Notebook on a nanobody against a YceI-like domain protein from Gilvibacter

The target was a lipid/polyisoprenoid-binding YceI-like domain-containing protein from unclassified Gilvibacter; the chain used may be one domain of it. Nothing here was measured: the structures and the binding outcomes alike are computational predictions.

Target sequence: MSVFAQIEHELSFTIKNFGVNVDGSFGASKVMGTLDLNNPQQTKLEATVDVKTIDTGNSTRDEHLKEAEYFDAVNFPEIRFRSIALAVVGLNNYQLSGILTIKGSSQEVAIPLELETDGSQYLKGELSINRLDFGVGGRSLILSKTVVISLRLEVPKS

The site combined a helix carrying T60, R61, H64 and L65, a strand residue, N17, and loops holding F18, E69, Y70 and the run from G137 to L143. It therefore offered greasy surface (F18, L65, L141, I142, L143), positive charge (R61, R139) and negative charge (E69).

The binder was a nanobody of 123 residues, numbered sequentially along the chain, as the target is.

Starting binder sequence: QVQLVESGGGLVQAGGSLRLSCAASGRTSSINFTAWFRQAPGKEREFVAAVFRDGTIFYADSVKGRFTISRDNAKNTVFLQMNSLKPEDTAVYYCAADLSGRGPFYLGPELYWGQGTQVTVSS

Folding the sequences together gives this model.
């Protein structure tokens, strides 16, 4: 039974700067919709992330990331994802496709997810994106263009 | 304006050592950090090491423990001591400087570049 719900999730990202991984998260994010592994065609997920809540462990960097060159949080306060489809691609393996919007630019993405069962059901995966496709900062030989996003979604109980 | 000139490159056997120098002239008092990059044939230029005015140092994972960056402020020169060299360290090594005045936590600074010096590590 597919029920509209707020979905518990974990979301983080990693990017290299000065050859060192910088880990980050956002203090405010929400995932809403229907996620039913028995009826994957009925999956509809929408996620929003509040850019001003970015936390990379350094307040100077966090302020820089909110400026016009990077996220431009004044003009683009949210990162958004809207699902297209949840496909079964193997045993305990799914692909969540959808539209990711950052800084007014939209890109179709495909997120490989693995089902884990530990009392509850979880979908866990990683997505690599190129920040330049969204205009988040310029070309740099110090800051990597590749951002690795890690996510974990708790599948709601019926 | 700042000019950077690299030196100390050459041919060395695997396991050997080289010391690169980056001499700066011009508005050297405005340099916020100096960094080394390298570019192997057919590959993108990649970060190697950096030293900031306040002494903060960064190394790429691939060179950590083998390379040491240091600075002689009196001579406006930054050094890269490269030990335990491997054939995969073969590249043109470039010195670069940042004059933006941004601290070590700022992202994506524009850089002034030297001409590069070739390092070749034979097996």
């Amino acid at each position: 039974m597919s029920v509209f719900a707020q979905i518990e999730h974990e979301l983080s990202f990693t990017i290299k700067n000065f050859g060192v991984n910088v880990d980050g998260s956002f203090g405010a994010s929400k995932v809403m919709g229907t996620l039913d592994l028995n009826n994957p065609q009925q999956t509809k997920l929408e996620a929003t992330v509040d850019v001003k809540t970015i936390d990379t462990g350094n307040s100077t960097r966090d302020e820089h990331l909110k400026e016009a060159e990077y996220f431009d949080a004044v003009n683009f306060p949210e990162i958004r994802f809207r699902s297209i489809a949840l496909a079964v691609v193997g045993l305990n393996n799914y692909q969540l496709s959808g539209i990711l919007t950052i800084k007014g630019s939209s890109q179709e993405v495909a997120i490989p997810l693995e089902l884990e069962t530990d009392g509850s059901q979880y979908l866990k995966g990683e997505l690599s994106i190129n920040r330049l496709d969204f205009g988040v900062g310029g070309r740099s030989l110090i800051l990597s263009k590749t951002v690795v996003i890690s996510l974990r979604l708790e599948v709601p109980k019926s | 304006q700042v000019q950077l000139v690299e030196s100390g490159g050459g041919l060395v056997q695997a396991g050997g050592s080289l010391r690169l120098s980056c001499a700066a002239s011009g508005r050297t008092s405005s340099i916020n950090f100096t960094a080394w990059f390298r570019q192997a044939p057919g590959k993108e230029r990649e970060f190697v090491a950096a030293v900031f005015r306040d002494g903060t140092i960064f190394y790429a994972d691939s060179v950590k423990g083998r390379f040491t960056i240091s600075r002689d402020n009196a001579k406006n020169t930054v050094f890269l001591q490269m030990n335990s060299l491997k054939p995969e360290d073969t590249a043109v090594y470039y010195c670069a400087a940042d004059l933006s005045g941004r601290g070590p936590f700022y992202l994506g600074p524009e850089l002034y570049w030297g001409q590069g010096t070739q390092v070749t590590v034979s097996s």

In the starting model, binder residues F33, F47, A50, F52 and F58 gathered around the target's F18. Framework residues F37, R45 and W113 lay against L141. In CDR3, F105 touched N58 and R61, Y106 touched H64, and L107 reached N17, R61, L65, Y70 and L143. This design was the first baseline.

The first mutant carried four changes: F to Y at position 58 in CDR2, and R to K at position 102, P to D at position 104 and Y to I at position 106 in CDR3. It was predicted to bind better than the baseline. Y58 kept the contact with F18 and added V20. K102 lay against H64 and made a backbone hydrogen bond to it, where R102 had made only slight contact with H64 and E69. D104 formed a salt bridge with R61 and a backbone hydrogen bond to N17, whereas P104 had only grazed F18. I106 gave up Y106's contact with H64 for a backbone hydrogen bond to S140. The binder also shifted, and F105 gained L65 and L143. Placing a negative charge by R61 probably helped, but the four changes were not separated. This mutant became the baseline.

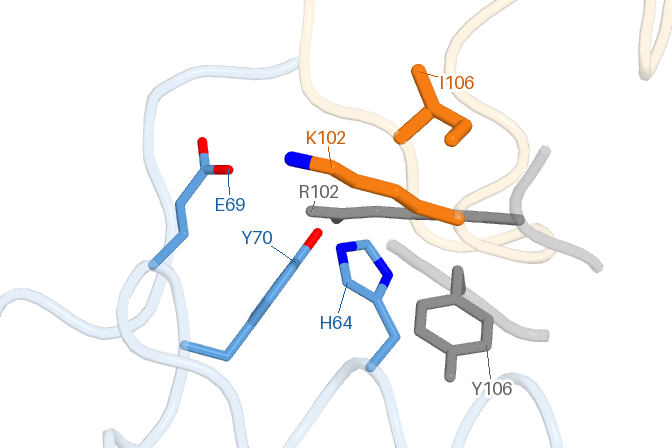
Close-up of Y106I and R102K, with the old side chains in gray, the new ones in orange and the target's H64, E69 and Y70 in blue. Here and below, any dashes link polar atoms that lie close in one sampled model; the text counts only contacts that most of the models share.

The next mutant combined D to M at position 104 with L to W at position 107, both in CDR3. It was predicted to bind more weakly. M104 kept the backbone hydrogen bond to N17 but lost the salt bridge with R61, since its side chain has no charge. W107 gained a hydrogen bond to Y70 and contact with L143, but gave up the G137 and G138 contacts that L107 had made. Nearby, F105 lost its contact with L143 and its backbone hydrogen bond to Y70. The missing charge at 104 is a plausible part of the loss. The baseline stayed.

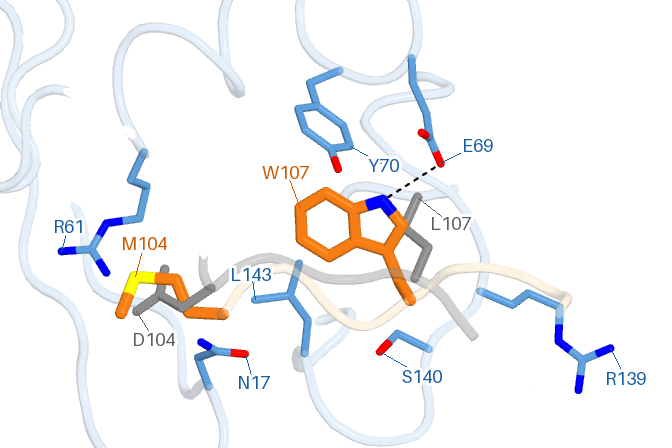
Close-up of L107W and D104M, with the target's N17, R61, E69, Y70, R139, S140 and L143.

Two CDR2 changes came next: F to R at position 52 and Y to I at position 58. Together they were predicted to be very damaging. Both original side chains rested on F18, and Y58 also touched V20. The mutant's own placement could not be modelled reliably, so its new contacts are unknown. A likely reason is that R52 put a charge where an aromatic ring had met the greasy F18. The baseline was kept.

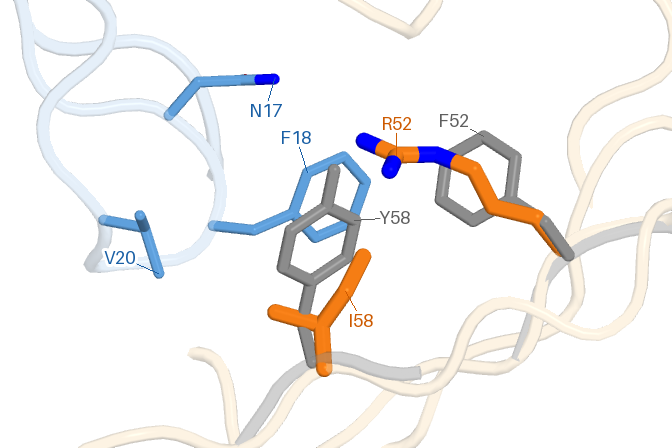
Close-up of Y58I and F52R, with the target's N17, F18 and V20.

Another mutant took F to Y at position 52, Y to N at position 59, L to F at position 107 and G to K at position 108. By the score it was far inferior to the baseline. Before the changes, F52 sat on F18, Y59 skimmed the same residue, L107 lay against Y70, G137 and G138, and G108 came just within reach of R139 and S140. No trustworthy pose followed. K108 would have brought a positive charge towards R139, which may have hurt, though any of the four could be responsible. The baseline did not change.

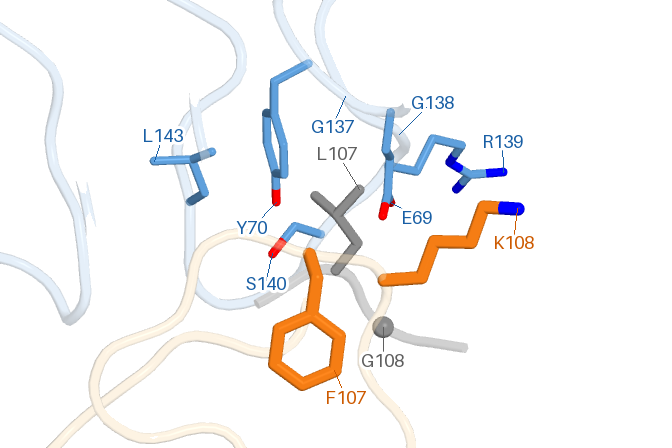
Close-up of L107F and G108K, with the target's E69, Y70, G137, G138, R139, S140 and L143.

The following mutant had A to L at position 50, Y to T at position 58 and F to L at position 105. It was predicted to bind far worse. A50 and Y58 had both faced F18, while F105 was buried among I15, N17, V22, R61, L65 and L143, with a backbone hydrogen bond to Y70. The modelled pose was again unreliable. T58 is smaller and has no ring to set against F18, a possible cause, but the three changes cannot be told apart here. The baseline held.

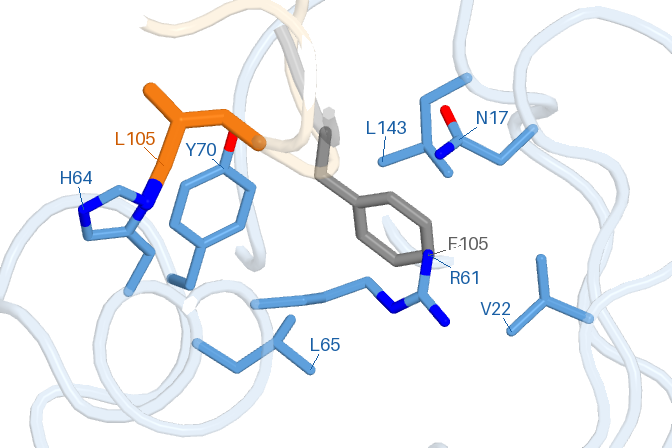
Close-up of F105L, with the target's N17, V22, R61, H64, L65, Y70 and L143.

Four CDR3 changes were then combined: S to A at position 100, K to R at position 102, D to G at position 104 and G to L at position 108. This mutant was inferior by the score. Position 100 had no steady contact either way. R102 exchanged the H64 contacts for a salt bridge with E67. L108 gained E69, Y70, G138 and L143, but G104 touched nothing steadily, and F105 lost L65, L143 and its hydrogen bond to Y70 as the binder shifted. Losing the negative charge opposite R61 may have outweighed what L108 gained. The baseline remained.

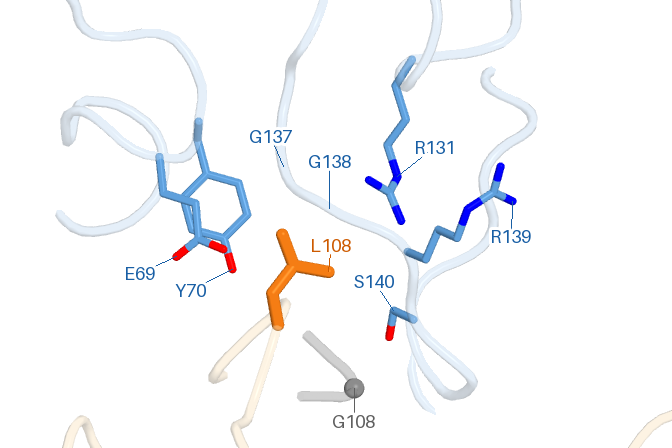
Close-up of G108L, with the target's E69, Y70, R131, G137, G138, R139 and S140.

Next came F to I at position 33 in CDR1, A to Y at position 50 and Y to S at position 59 in CDR2, and K to P at position 102. The set was predicted to be severely damaging. F33 had touched F18 and I142, A50 had touched F18, Y59 had made slight contact there, and K102 had held H64. The replacements had no dependable modelled position. One possible factor is the loss of the aromatic ring at 33. The baseline was unchanged.

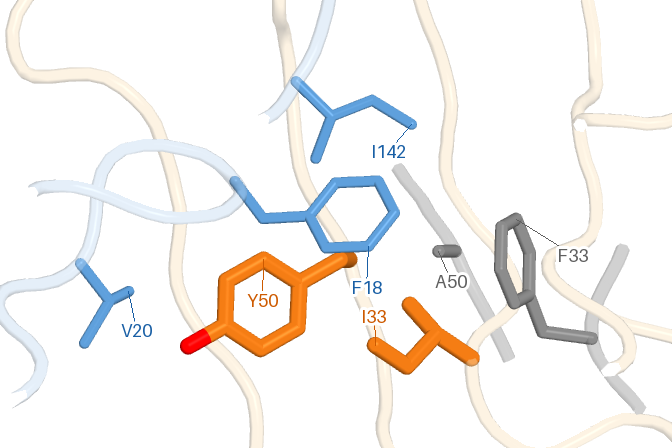
Close-up of A50Y and F33I, with the target's F18, V20 and I142.

A further mutant joined F to V at position 33, Y to V at position 58 and I to H at position 106. It was predicted to bind much more weakly. The first two changes removed rings that had faced F18; I106 had contributed a backbone hydrogen bond to S140. With no reliable pose, the fate of those contacts is unknown, but V offers less surface than F or Y, which fits the result. The baseline stood.

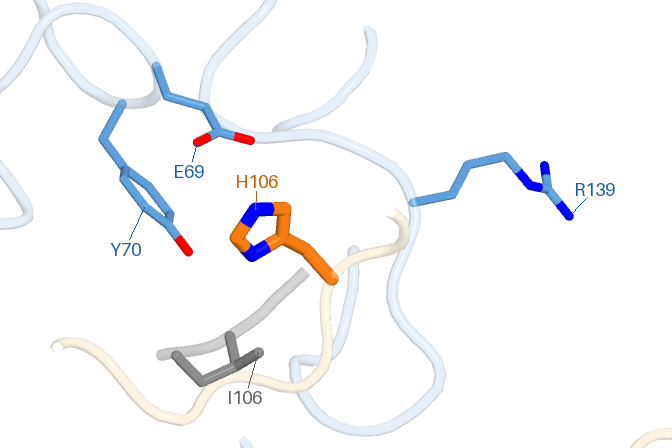
Close-up of I106H, with the target's E69, Y70 and R139.

Then F to L at position 105 was paired with P to K at position 109. The pair was predicted to be advantageous. L105 still contacted R61, L65 and L143, added H64 and Y70, and kept its backbone hydrogen bond to Y70, while giving up I15, N17 and V22. P109 had only brushed R139, and K109 had no steady contact. I106 also gained I142. The smaller greasy side chain seems to suit this pocket. The same change at 105 had appeared in a failed mutant beside A50L and Y58T, so it was probably not the main fault there. This mutant became the baseline.

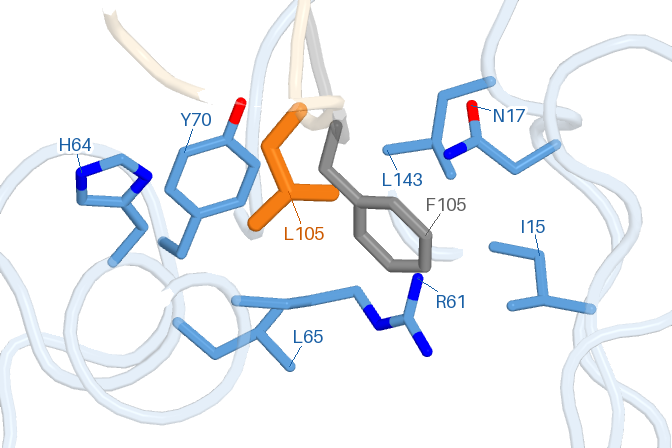
Close-up of F105L, with the target's I15, N17, R61, H64, L65, Y70 and L143.

The next pair was L to G at position 105 and L to P at position 111. It was predicted to bind far worse. L105's contacts with R61, H64, L65, Y70 and L143 disappeared, leaving G105 with only faint contact to N17, F18 and I142. L111 had made just a slight contact with I142, and P111 made none. The binder shifted, and new links from K102 to E67 and from D104 to H64 did not make up the difference. G has no side chain to fill the pocket, the likeliest reason. The baseline was retained.

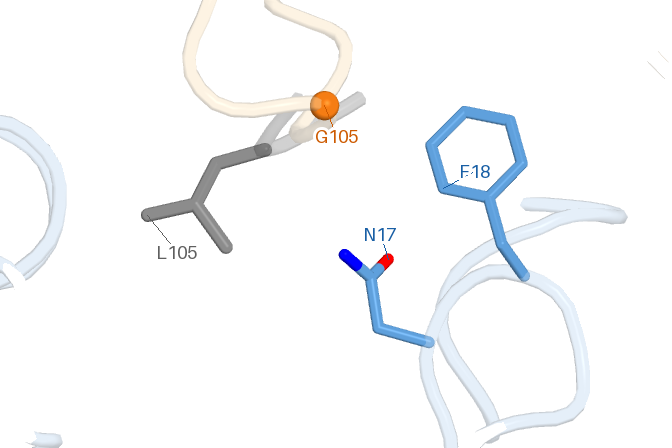
Close-up of L105G, with the target's N17 and F18.

Four changes followed: F to R at position 33, A to G at position 50, Y to L at position 58 and L to F at position 105. The mutant was far inferior by the score. The first three positions had all met F18, and L105 had filled the pocket by L65 and L143. No pose could be trusted. R33 would have set a charge against greasy F18, a plausible contributor among four. The baseline stayed in place.

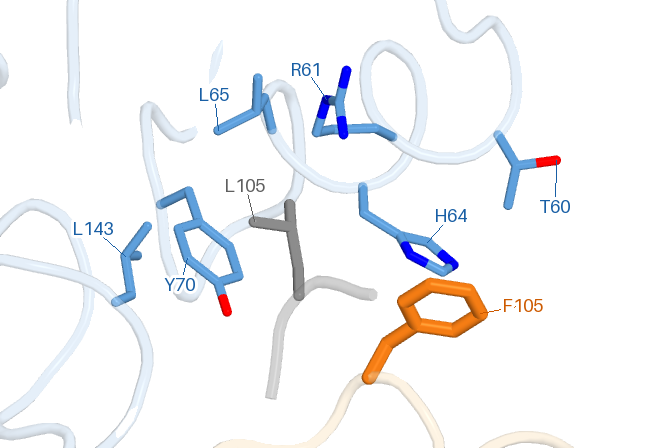
Close-up of L105F, with the target's T60, R61, H64, L65, Y70 and L143.

Three CDR3 changes were made next: D to A at position 98, G to L at position 108 and E to D at position 110. The mutant was predicted to bind more tightly. Position 98 had no steady contact before or after. L108 touched R139 and L141 and formed a backbone-to-backbone hydrogen bond with R139, where G108 had made no steady contact. E110 had sat near the like-charged E69; D110 had no steady contact. L108's greasy side chain beside L141 probably helped, though it was not tested alone. This became the baseline.

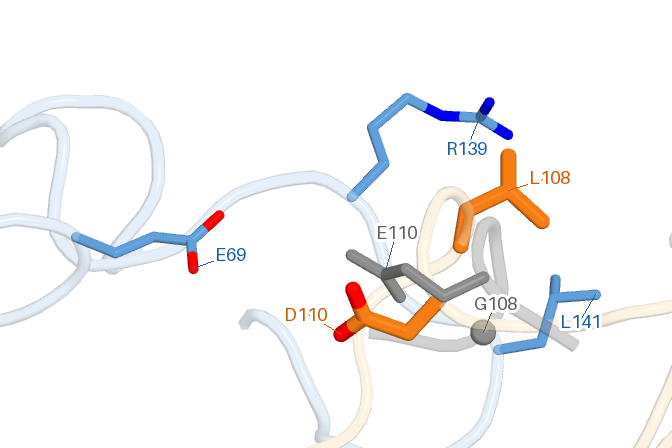
Close-up of G108L and E110D, with the target's E69, R139 and L141.

A single change, L to I at position 107, was tried by itself. It was predicted to be very damaging, and here the effect belongs to that one residue. L107 had touched E69, Y70, G137 and G138; I107 kept only E69 and G138. The two side chains are equally greasy and equal in size, so the different branching is the probable reason. The baseline kept L107.

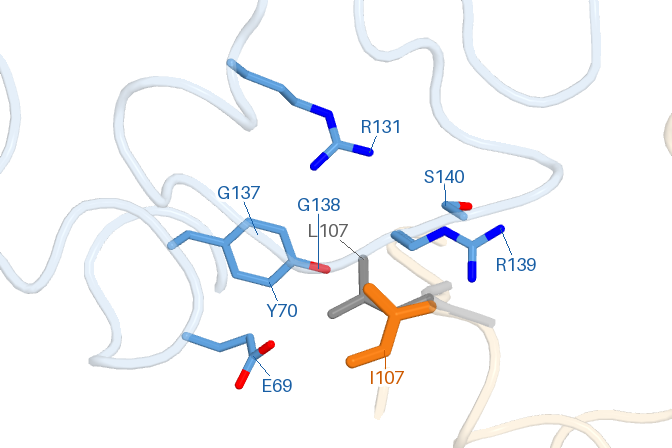
Close-up of L107I, with the target's E69, Y70, R131, G137, G138, R139 and S140.

Another single change was T to M at position 34 in CDR1. It was predicted to bind better. Neither T34 nor M34 had a steady contact with the target, so the contacts do not explain the gain. The mutant became the baseline.

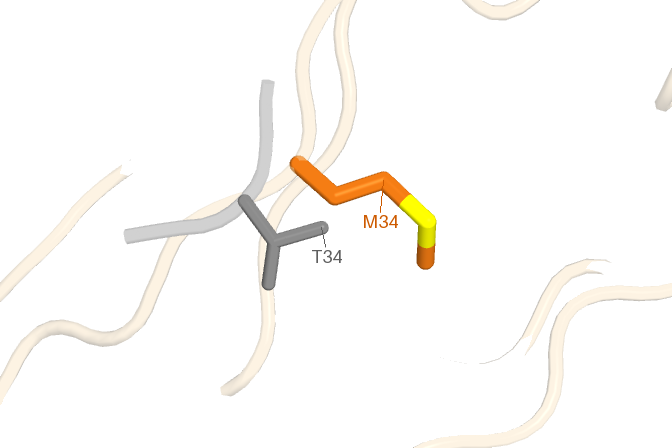
Close-up of T34M, with no target residue close enough to be drawn.

Y to D at position 58 was then combined with L to G at position 105. The pair was predicted to bind far more weakly. Y58 had rested on F18, and L105 had contacted R61, H64, L65, Y70 and L143. The mutant had no reliable pose, but it removed a ring at one position and a whole side chain at the other, which fits the loss. The baseline was not replaced.

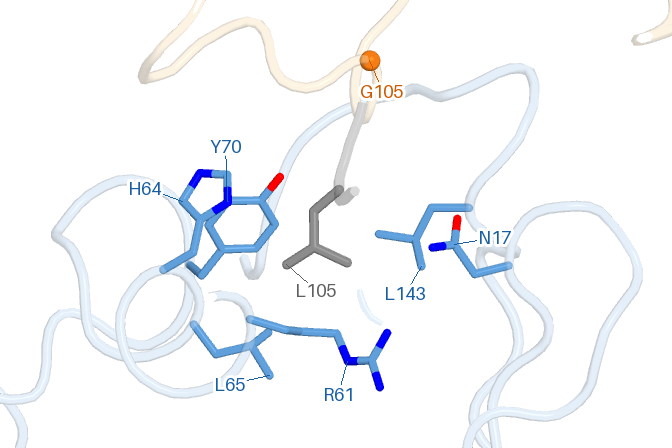
Close-up of L105G, with the target's N17, R61, H64, L65, Y70 and L143.

The best design was therefore the mutant that added M34, and it was predicted to bind far better than the starting binder. It also carried Y58, A98, K102, D104, L105, I106, L108, K109 and D110. In its final model, K109 formed a salt bridge with E69, while D110 remained near that same negative charge.

Final binder sequence: QVQLVESGGGLVQAGGSLRLSCAASGRTSSINFMAWFRQAPGKEREFVAAVFRDGTIYYADSVKGRFTISRDNAKNTVFLQMNSLKPEDTAVYYCAAALSGKGDLILLKDLYWGQGTQVTVSS

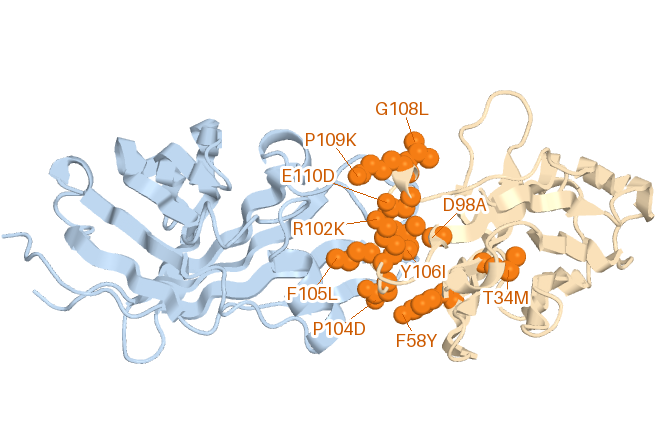
The whole final complex, with the target in pale blue, the binder in pale orange and the side chains that differ from the start as orange spheres.

Taken together, the predictions favor a binder that surrounds the target's F18 with aromatic side chains. F33, F52 and Y58 did this, with A50 beside them, and every mutant that replaced any of them fell far behind, though always with several changes at once. CDR3 needs a medium-sized greasy side chain at 105 for the pocket formed by R61, H64, L65, Y70 and L143; both mutants with G there did very badly, each alongside another change. Position 107 wants L: I failed alone, and W and F failed in combinations. At 104 a negative charge facing R61 is favored, since M and G both appeared in weaker mutants. L at 108 looks useful beside R139 and L141, but it appeared in one weaker combination as well as the better one, so its value is less certain. The things to avoid are charge against F18, an empty position 105, and reshaping the side chain at 107.